Scientist: How does a small protein grip a site where greasy side chains lie among charged and polar ones? The target is the type I restriction enzyme R protein N-terminal domain-containing protein from Saprospira, and the binder is a 66-residue minibinder.

Target sequence: MKSLEVPLLAYQEQLQIRTEGEQKQIFDPVRRKWLVLQAEEWLRQLWIQYLKTEKAYPFSKMQVEKGLAVYGQKRRTDLLLFDKNTQPLVLFELKAPRQSLNAVVLDQIMRYNSSLQMPYLIISNGRQNYGFVWNPKLKEYEVLGEIPFYAEN

Starting binder: QEEVTITVRREGIFIAAEWTLNGVTGTLYLRDPDNSWTRKSLKDFLKEVLPDVPDELIDRAVDELQ

Computed backbone of the complex, before any changes:
């Protein structure tokens, strides 16, 4: 299975990390607040900086840990991108760096998310990154070669 | 052949962790201007984000940090 080439670590200098007492914190520009620094949040913030810089998504077109209700079922999302018309476009499934992403795991995640019919699905643990595009005729995800750019038109 | 190394050192206001996996090198920088990363917290974080580096090598590299 072909992976996406996403150099997330190139964006580590754009992360805002501070110490508050004995706790390390990281700033989330989408939610405009400081969060406890954990590996999962660190990964999410790298993705946010990459998407802003390389794919031109403004922070106002991103949502973090928000519910998405489709076909009467509510799903909490790790990171969600919207298009210029504020329609859901890209769904992210972010996994811990320790979790290996093999074909079985990827298939389970794709099947779990098929009911949402999101145009694009990105599955990432930070070391392995996979992209998928929804095929409405076959009702399944197909391998994606590149994350779509934010389009103003 | 798999070859794994890691070093951890201070570079100015950063802690720099540099690892090599099968000849491919990566570097992670953690901002620490006030020396507030403890050895425990640094070990815990590096083990979470570098699962391909054996925990023992991370422990040793952090223990050697000045």
């Amino acid at each position: 299975m072909k992976s996406l080439e996403v150099p997330l670590l190139a964006y580590q200098e754009q992360l805002q990390i501070r110490t508050e007492g004995e706790q390390k914190q990281i700033f989330d520009p989408v939610r405009r607040k400081w969060l406890v620094l954990q590996a999962e949040e660190w990964l999410r913030q790298l993705w946010i900086q990459y998407l802003k810089t390389e794919k031109a998504y403004p922070f106002s077109k991103m949502q973090v840990e928000k519910g998405l209700a489709v076909y009467g079922q509510k799903r909490r999302t790790d990171l969600l991108l919207f298009d210029k018309n504020t329609q859901p476009l890209v769904l992210f499934e972010l996994k811990a760096p320790r979790q290996s992403l093999n074909a079985v795991v990827l298939d389970q995640i794709m099947r779990y998310n098929s009911s949402l019919q999101m145009p694009y699905l990105i599955i990432s643990n930070g070391r392995q990154n996979y992209g998928f595009v929804w095929n409405p005729k076959l009702k399944e995800y197909e391998v994606l070669g590149e994350i779509p750019f934010y389009a103003e038109n | 052949q798999e070859e794994v190394t890691i070093t951890v050192r201070r570079e100015g206001i950063f802690i720099a962790a540099e690892w090599t996996l099968n000849g491919v090198t990566g570097t992670l920088y953690l901002r620490d201007p006030d020396n507030s990363w403890t050895r425990k917290s640094l070990k815990d974080f590096l083990k979470e984000v570098l699962p391909d580096v054996p925990d023992e090598l991370i422990d040793r590299a952090v223990d050697e940090l000045q």

Colleague: Every structure and binding change here is a computational prediction, not an observation. Each step makes swaps in the parent sequence, meaning the best binder so far.

Scientist: Take P to E at position 51, a loop proline resting against the target's P97, R98 and R127. Would the binder hold on more firmly?

Colleague: No, less firmly, the model predicts, and it finds no reliable pose. Even beside two arginines, an acid apparently cannot replace the compact ring.

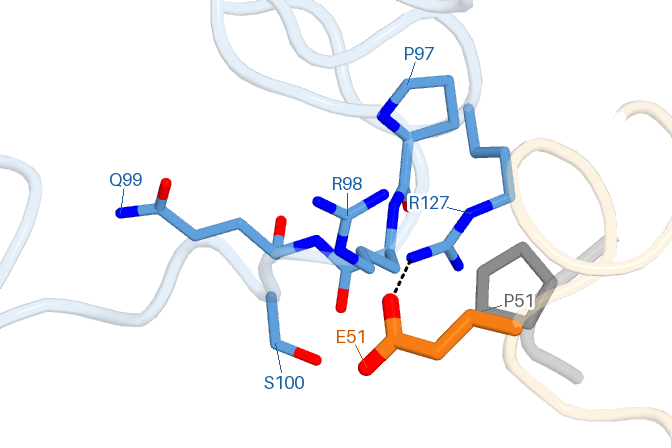
P to E at position 51 near target P97, R98 and R127, with the old side chain gray, the new one orange and target residues blue. In every panel, a dashed line is a polar contact in that particular model; the text goes by what most predictions agree on, which may be fewer bonds.

Scientist: Loop residue W37 lies against the target's K24 and L37. Does W to Q at position 37 hurt binding?

Colleague: Yes, predicted binding suffers, and the pose becomes uncertain. Glutamine probably lacks the broad face needed to cover a leucine and a lysine's hydrocarbon stem.

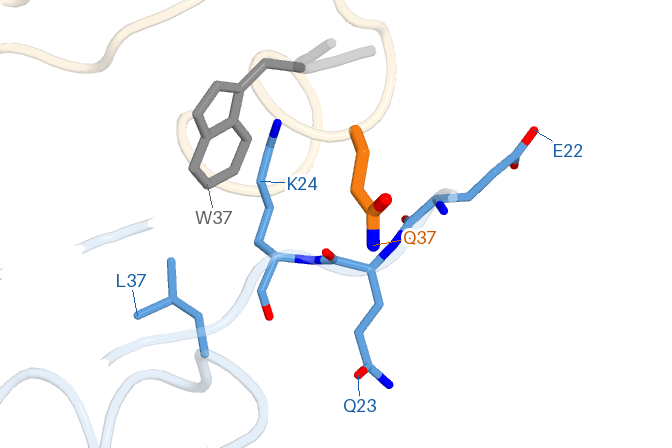
W to Q at position 37, overlaid on the parent's pose, near target K24 and L37.

Scientist: Does W to E at position 37, replacing that same tryptophan, tighten or loosen the complex?

Colleague: It loosens the modelled complex, again without a dependable pose. A possible charge pair with the target's K24 seems no substitute for aromatic packing.

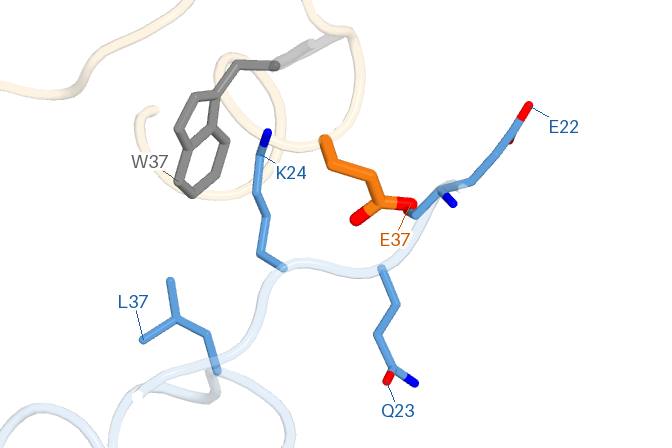
W to E at position 37, overlaid on the parent's pose, near target K24 and L37.

Scientist: Evaluate F to M at position 45 with V to I at position 49. In the first helix, F45 touches the target's L37 and W42, and V49 its A39 and W42.

Colleague: The pair probably underperforms the parent sequence, and no clear pose emerges. Both stay hydrophobic, so shape may matter, but neither can be blamed alone.

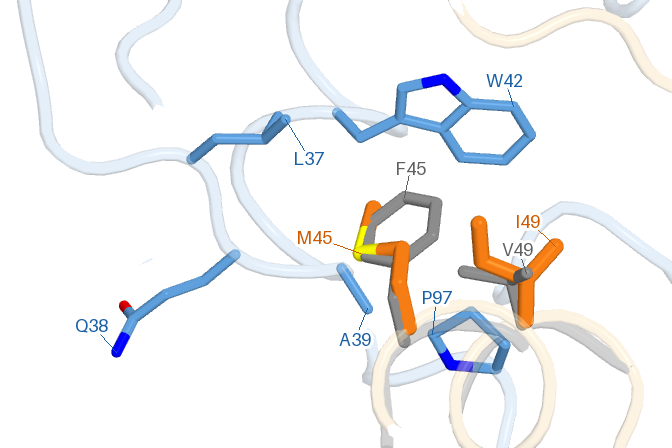
F to M at position 45 and V to I at position 49, near target L37, A39 and W42.

Scientist: Is the binder better with R to H at position 31 and P to M at position 51? Strand residue R31 grazes the target's I17, and P51 meets its P97 and two arginines.

Colleague: No, it is predicted to be poorer, with no trustworthy pose. Losing the proline could explain that, though the histidine may contribute.

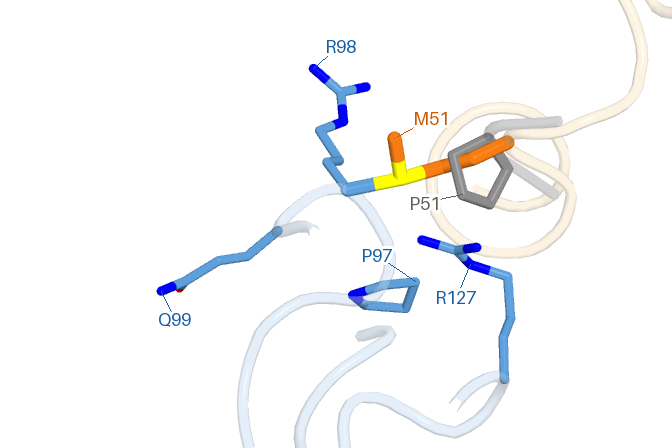
P to M at position 51, near target P97, R98 and R127.

Scientist: Would K to Y at position 47 with D to K at position 55 give a firmer hold? Both are helical: K47's backbone hydrogen-bonds to the target's R98, which D55 only brushes.

Colleague: No, the predicted hold is about as firm as before, so the parent sequence stays. Y47 keeps the bond, which needs no particular side chain, and K55 makes no lasting contact.

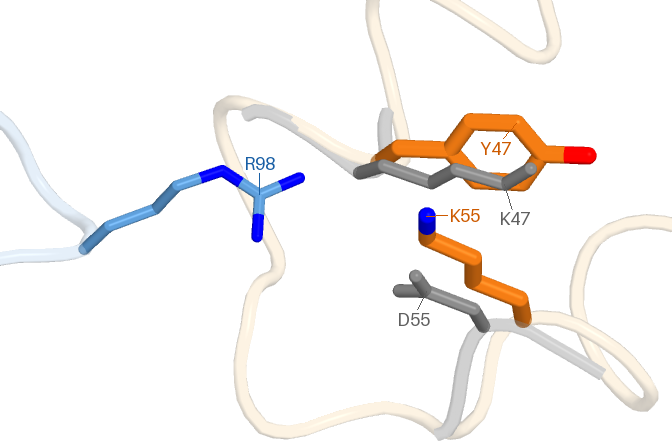
K to Y at position 47 and D to K at position 55, with target R98.

Scientist: Loop residue S36 hydrogen-bonds to the target's T19 and K24 and nestles against T19. Does S to H at position 36 hurt?

Colleague: Yes, it hurts predicted binding and leaves the placement unresolved. A ring may be too bulky where a small hydroxyl fits.

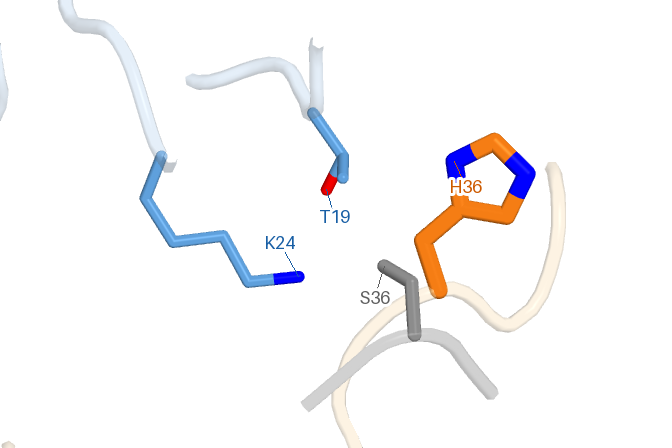
S to H at position 36, near target T19 and K24.

Scientist: Does V to F at position 49, where valine meets the target's A39 and W42, tighten or loosen things?

Colleague: The computed complex loosens, with no convincing pose. The space probably suits valine's size and little more.

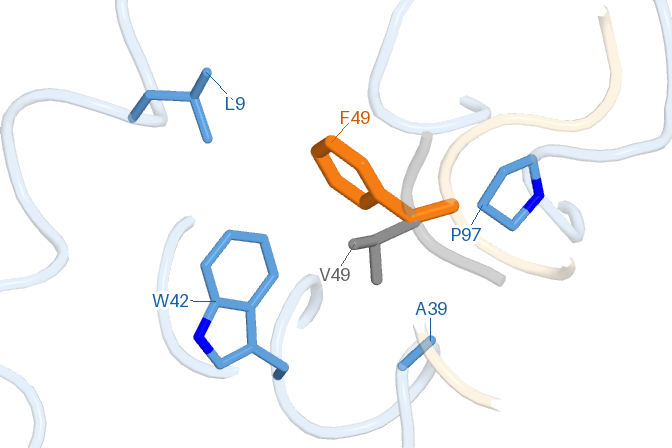
V to F at position 49, near target L9, A39, W42 and P97.

Scientist: Evaluate D to Y at position 32, a loop aspartate forming a salt bridge with the target's K24.

Colleague: It probably underperforms, and the model cannot place it with confidence. Lost charge or added bulk could be responsible.

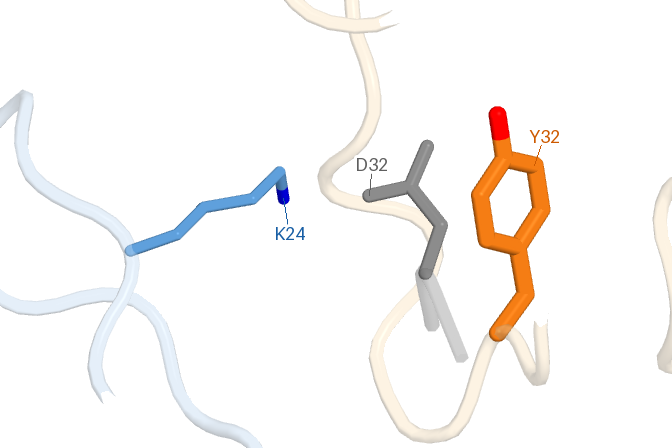
D to Y at position 32, near target K24.

Scientist: Strand residue Y29 leans on the target's Q12 and hydrogen-bonds to it through the backbone. Does Y to K at position 29 make a better binder?

Colleague: Yes, a far better one by prediction, and it becomes the parent sequence. K29 keeps both Q12 contacts, lies along the target's E13 and forms a salt bridge with it. The binder's F14 now meets E13 too. Lysine likely suits this spot by offering both a stem for packing and a complementary charge.

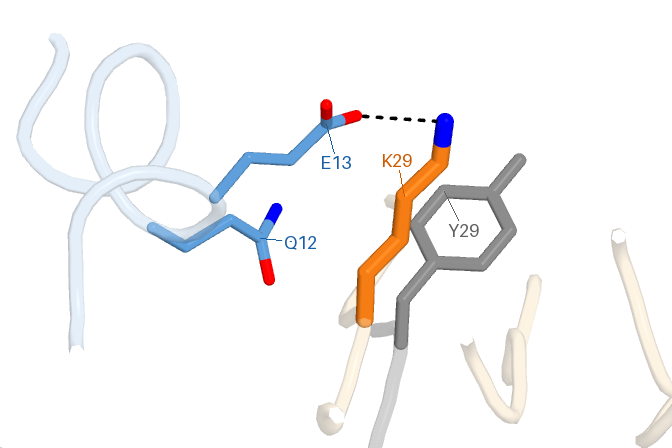
Y to K at position 29, near target Q12 and E13.

Scientist: Would W to Y at position 19 with L to V at position 57 hold more firmly? Strand residue W19 rests on the target's L9, while L57, in the second helix, has no steady target contact.

Colleague: Yes, much more firmly in the model, and both swaps carry forward. Y19 only skims L9, V57 stays clear of the target, and the binder's L28 now reaches L9. Smaller side chains may let the binder settle differently, but the credit cannot be divided.

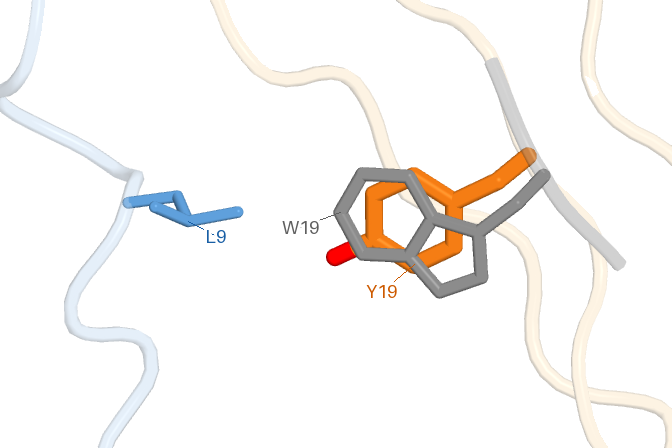
W to Y at position 19, near target L9.

Scientist: Does K to L at position 29 with E to A at position 48 hurt? K29 bridges to the target's E13, while helical E48 lies against its R98 and forms a salt bridge there.

Colleague: Yes, predicted binding weakens. L29 keeps the packing and backbone bond, and A48 just grazes the target's A39, P97 and R98. Both salt bridges vanish, and either loss might matter.

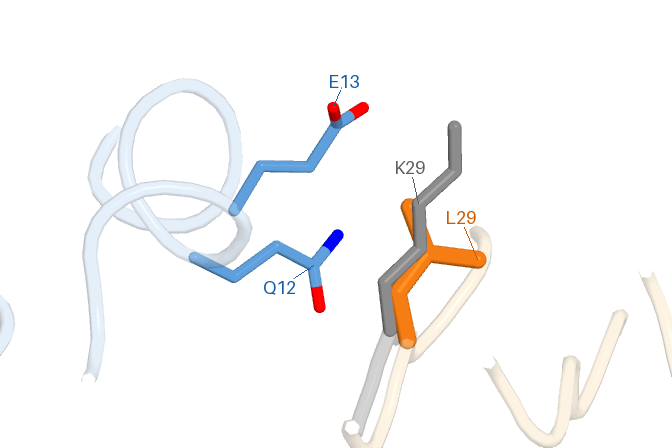
K to L at position 29, near target Q12 and E13.

Scientist: And K to L at position 29 alone, replacing E13's partner: tighter or looser?

Colleague: Much looser, in the model. Leucine retains the backbone bond and still touches the target's Q12 and E13, which points to charge as lysine's advantage. Since the double swap costs less, it gives no evidence that the binder's E48 is essential.

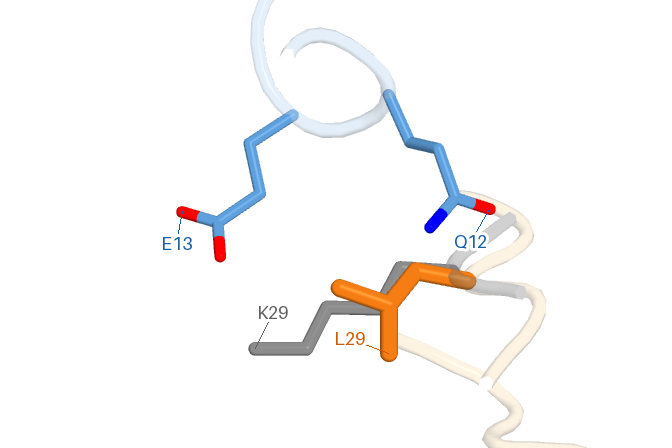
K to L at position 29 alone, near target Q12 and E13.

Scientist: Evaluate E to N at position 2, a loop residue with no steady target contact.

Colleague: It probably matches the parent sequence and is not kept. Asparagine also stays away from the target, which likely explains the indifference.

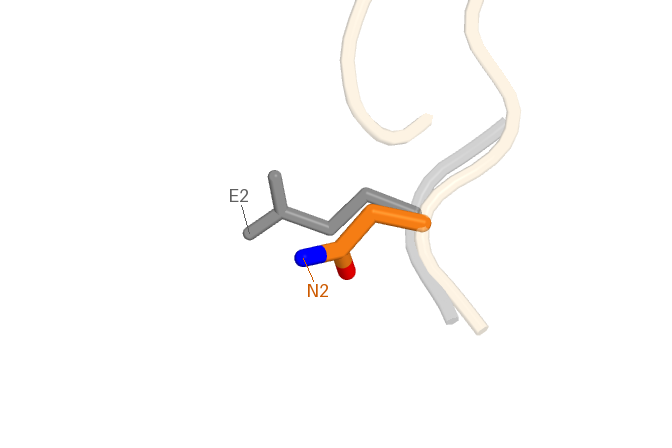
E to N at position 2, with no target residue close enough to draw.

Scientist: Is the binder better with P to W at position 51, against the target's P97, R98 and R127?

Colleague: No, it is predicted to be far poorer, without a credible pose. Every replacement tried here fares badly, suggesting that proline's compact shape or backbone constraint matters.

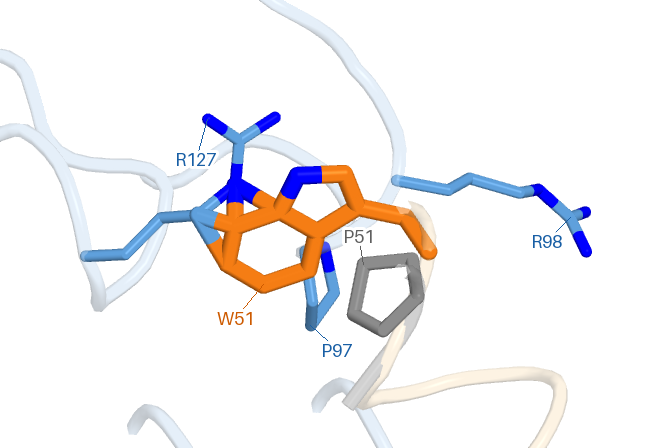
P to W at position 51, near target P97, R98 and R127.

Scientist: Would S to A at position 36 with V to H at position 49 hold more firmly? S36 bonds to the target's T19 and K24, and V49 sits against its A39 and W42.

Colleague: No, far less firmly by prediction, and the pose is unsettled. One swap removes a hydroxyl and the other brings a polar ring to a greasy patch. Either could be the cause.

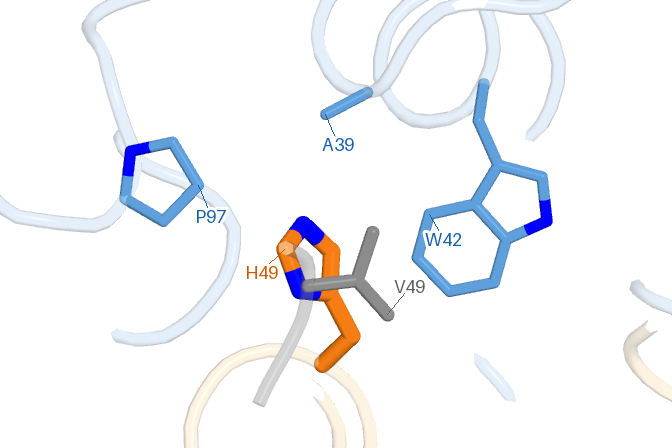
V to H at position 49, near target A39, W42 and P97.

Scientist: Strand residue L28 touches the target's L9 and W42. Does L to F at position 28 hurt?

Colleague: Yes, it badly hurts predicted binding, and no firm placement emerges. The rigid ring probably crowds a space that leucine fits.

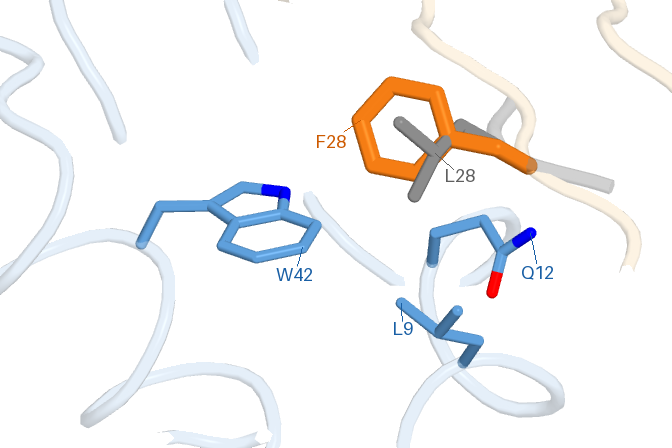
L to F at position 28, near target L9, Q12 and W42.

Scientist: Does G to K at position 26, a strand glycine without steady target contact, tighten or loosen the complex?

Colleague: It tightens the modelled complex and joins the parent sequence. K26 only brushes the target's L9, and the binder's L28 loses its packing there, so the contacts don't explain the gain. Replacing glycine might steady the strand.

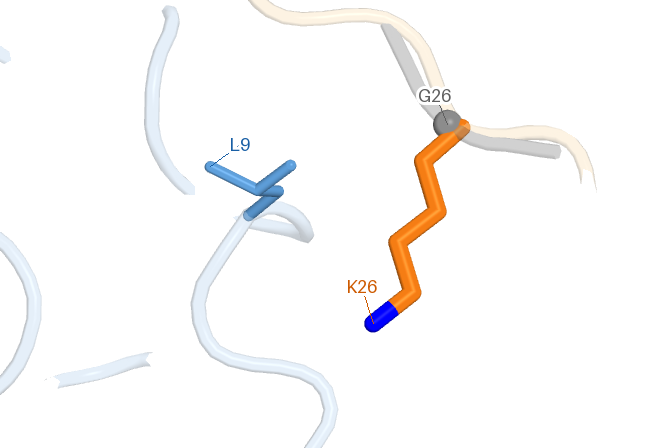
G to K at position 26, near target L9.

Scientist: Evaluate F to L at position 14, a strand residue lying against the target's E13.

Colleague: It probably underperforms. L14 scarcely reaches E13, and the binder's R31 loses the hydrogen bonds it makes in the parent sequence to the backbone of the target's E13 and L15. The ring may help hold that region in place.

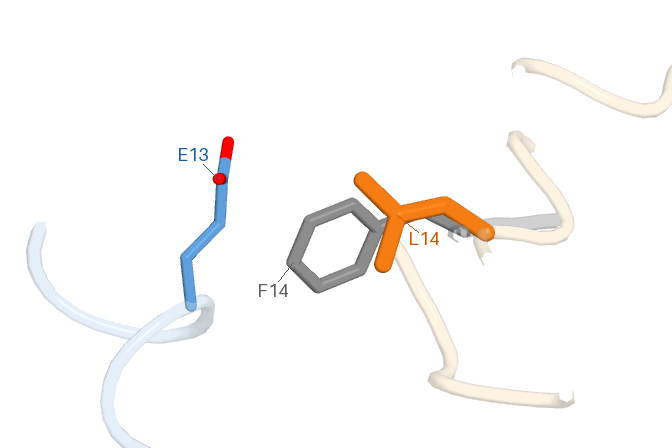
F to L at position 14, near target E13.

Scientist: Which design comes out best overall?

Colleague: The one with Y to K at position 29, W to Y at position 19, L to V at position 57 and G to K at position 26. It is predicted to bind far better than the start, with a confidently modelled interface.

Final binder: QEEVTITVRREGIFIAAEYTLNGVTKTLKLRDPDNSWTRKSLKDFLKEVLPDVPDEVIDRAVDELQ

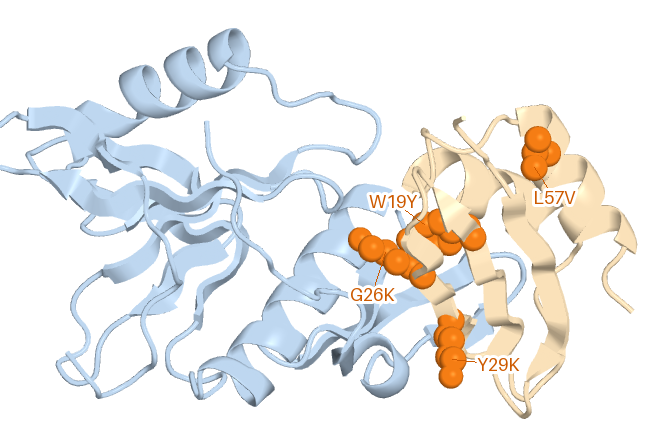
The final complex, with the target pale blue, the binder pale orange and side chains that differ from the start as orange spheres.

Scientist: So what does this target want from a binder?

Colleague: The predictions favor a strand whose backbone bonds to the target's Q12 through binder positions 27 and 29, with a positive charge at 29 facing E13. Nearby, they favor an aromatic ring at 14, with R31 reaching the target's backbone.

Around the target's W42, they favor closely fitted hydrophobic side chains: the binder's L28, V49 and probably F45. Toward the target's T19, K24 and L37, they favor a small hydroxyl at 36 and tryptophan at 37. Against its P97, R98 and R127, they favor proline at 51, flanked by E48 and D52, whose salt bridges are not tested alone.

They also favor K26, and Y19 with V57, for less certain reasons, and keeping D32 over tyrosine, although its salt bridge is absent from the final interface. They argue against bulky rings at 28, 36, 49 and 51, polar replacements at 37, and an uncharged side chain at 29.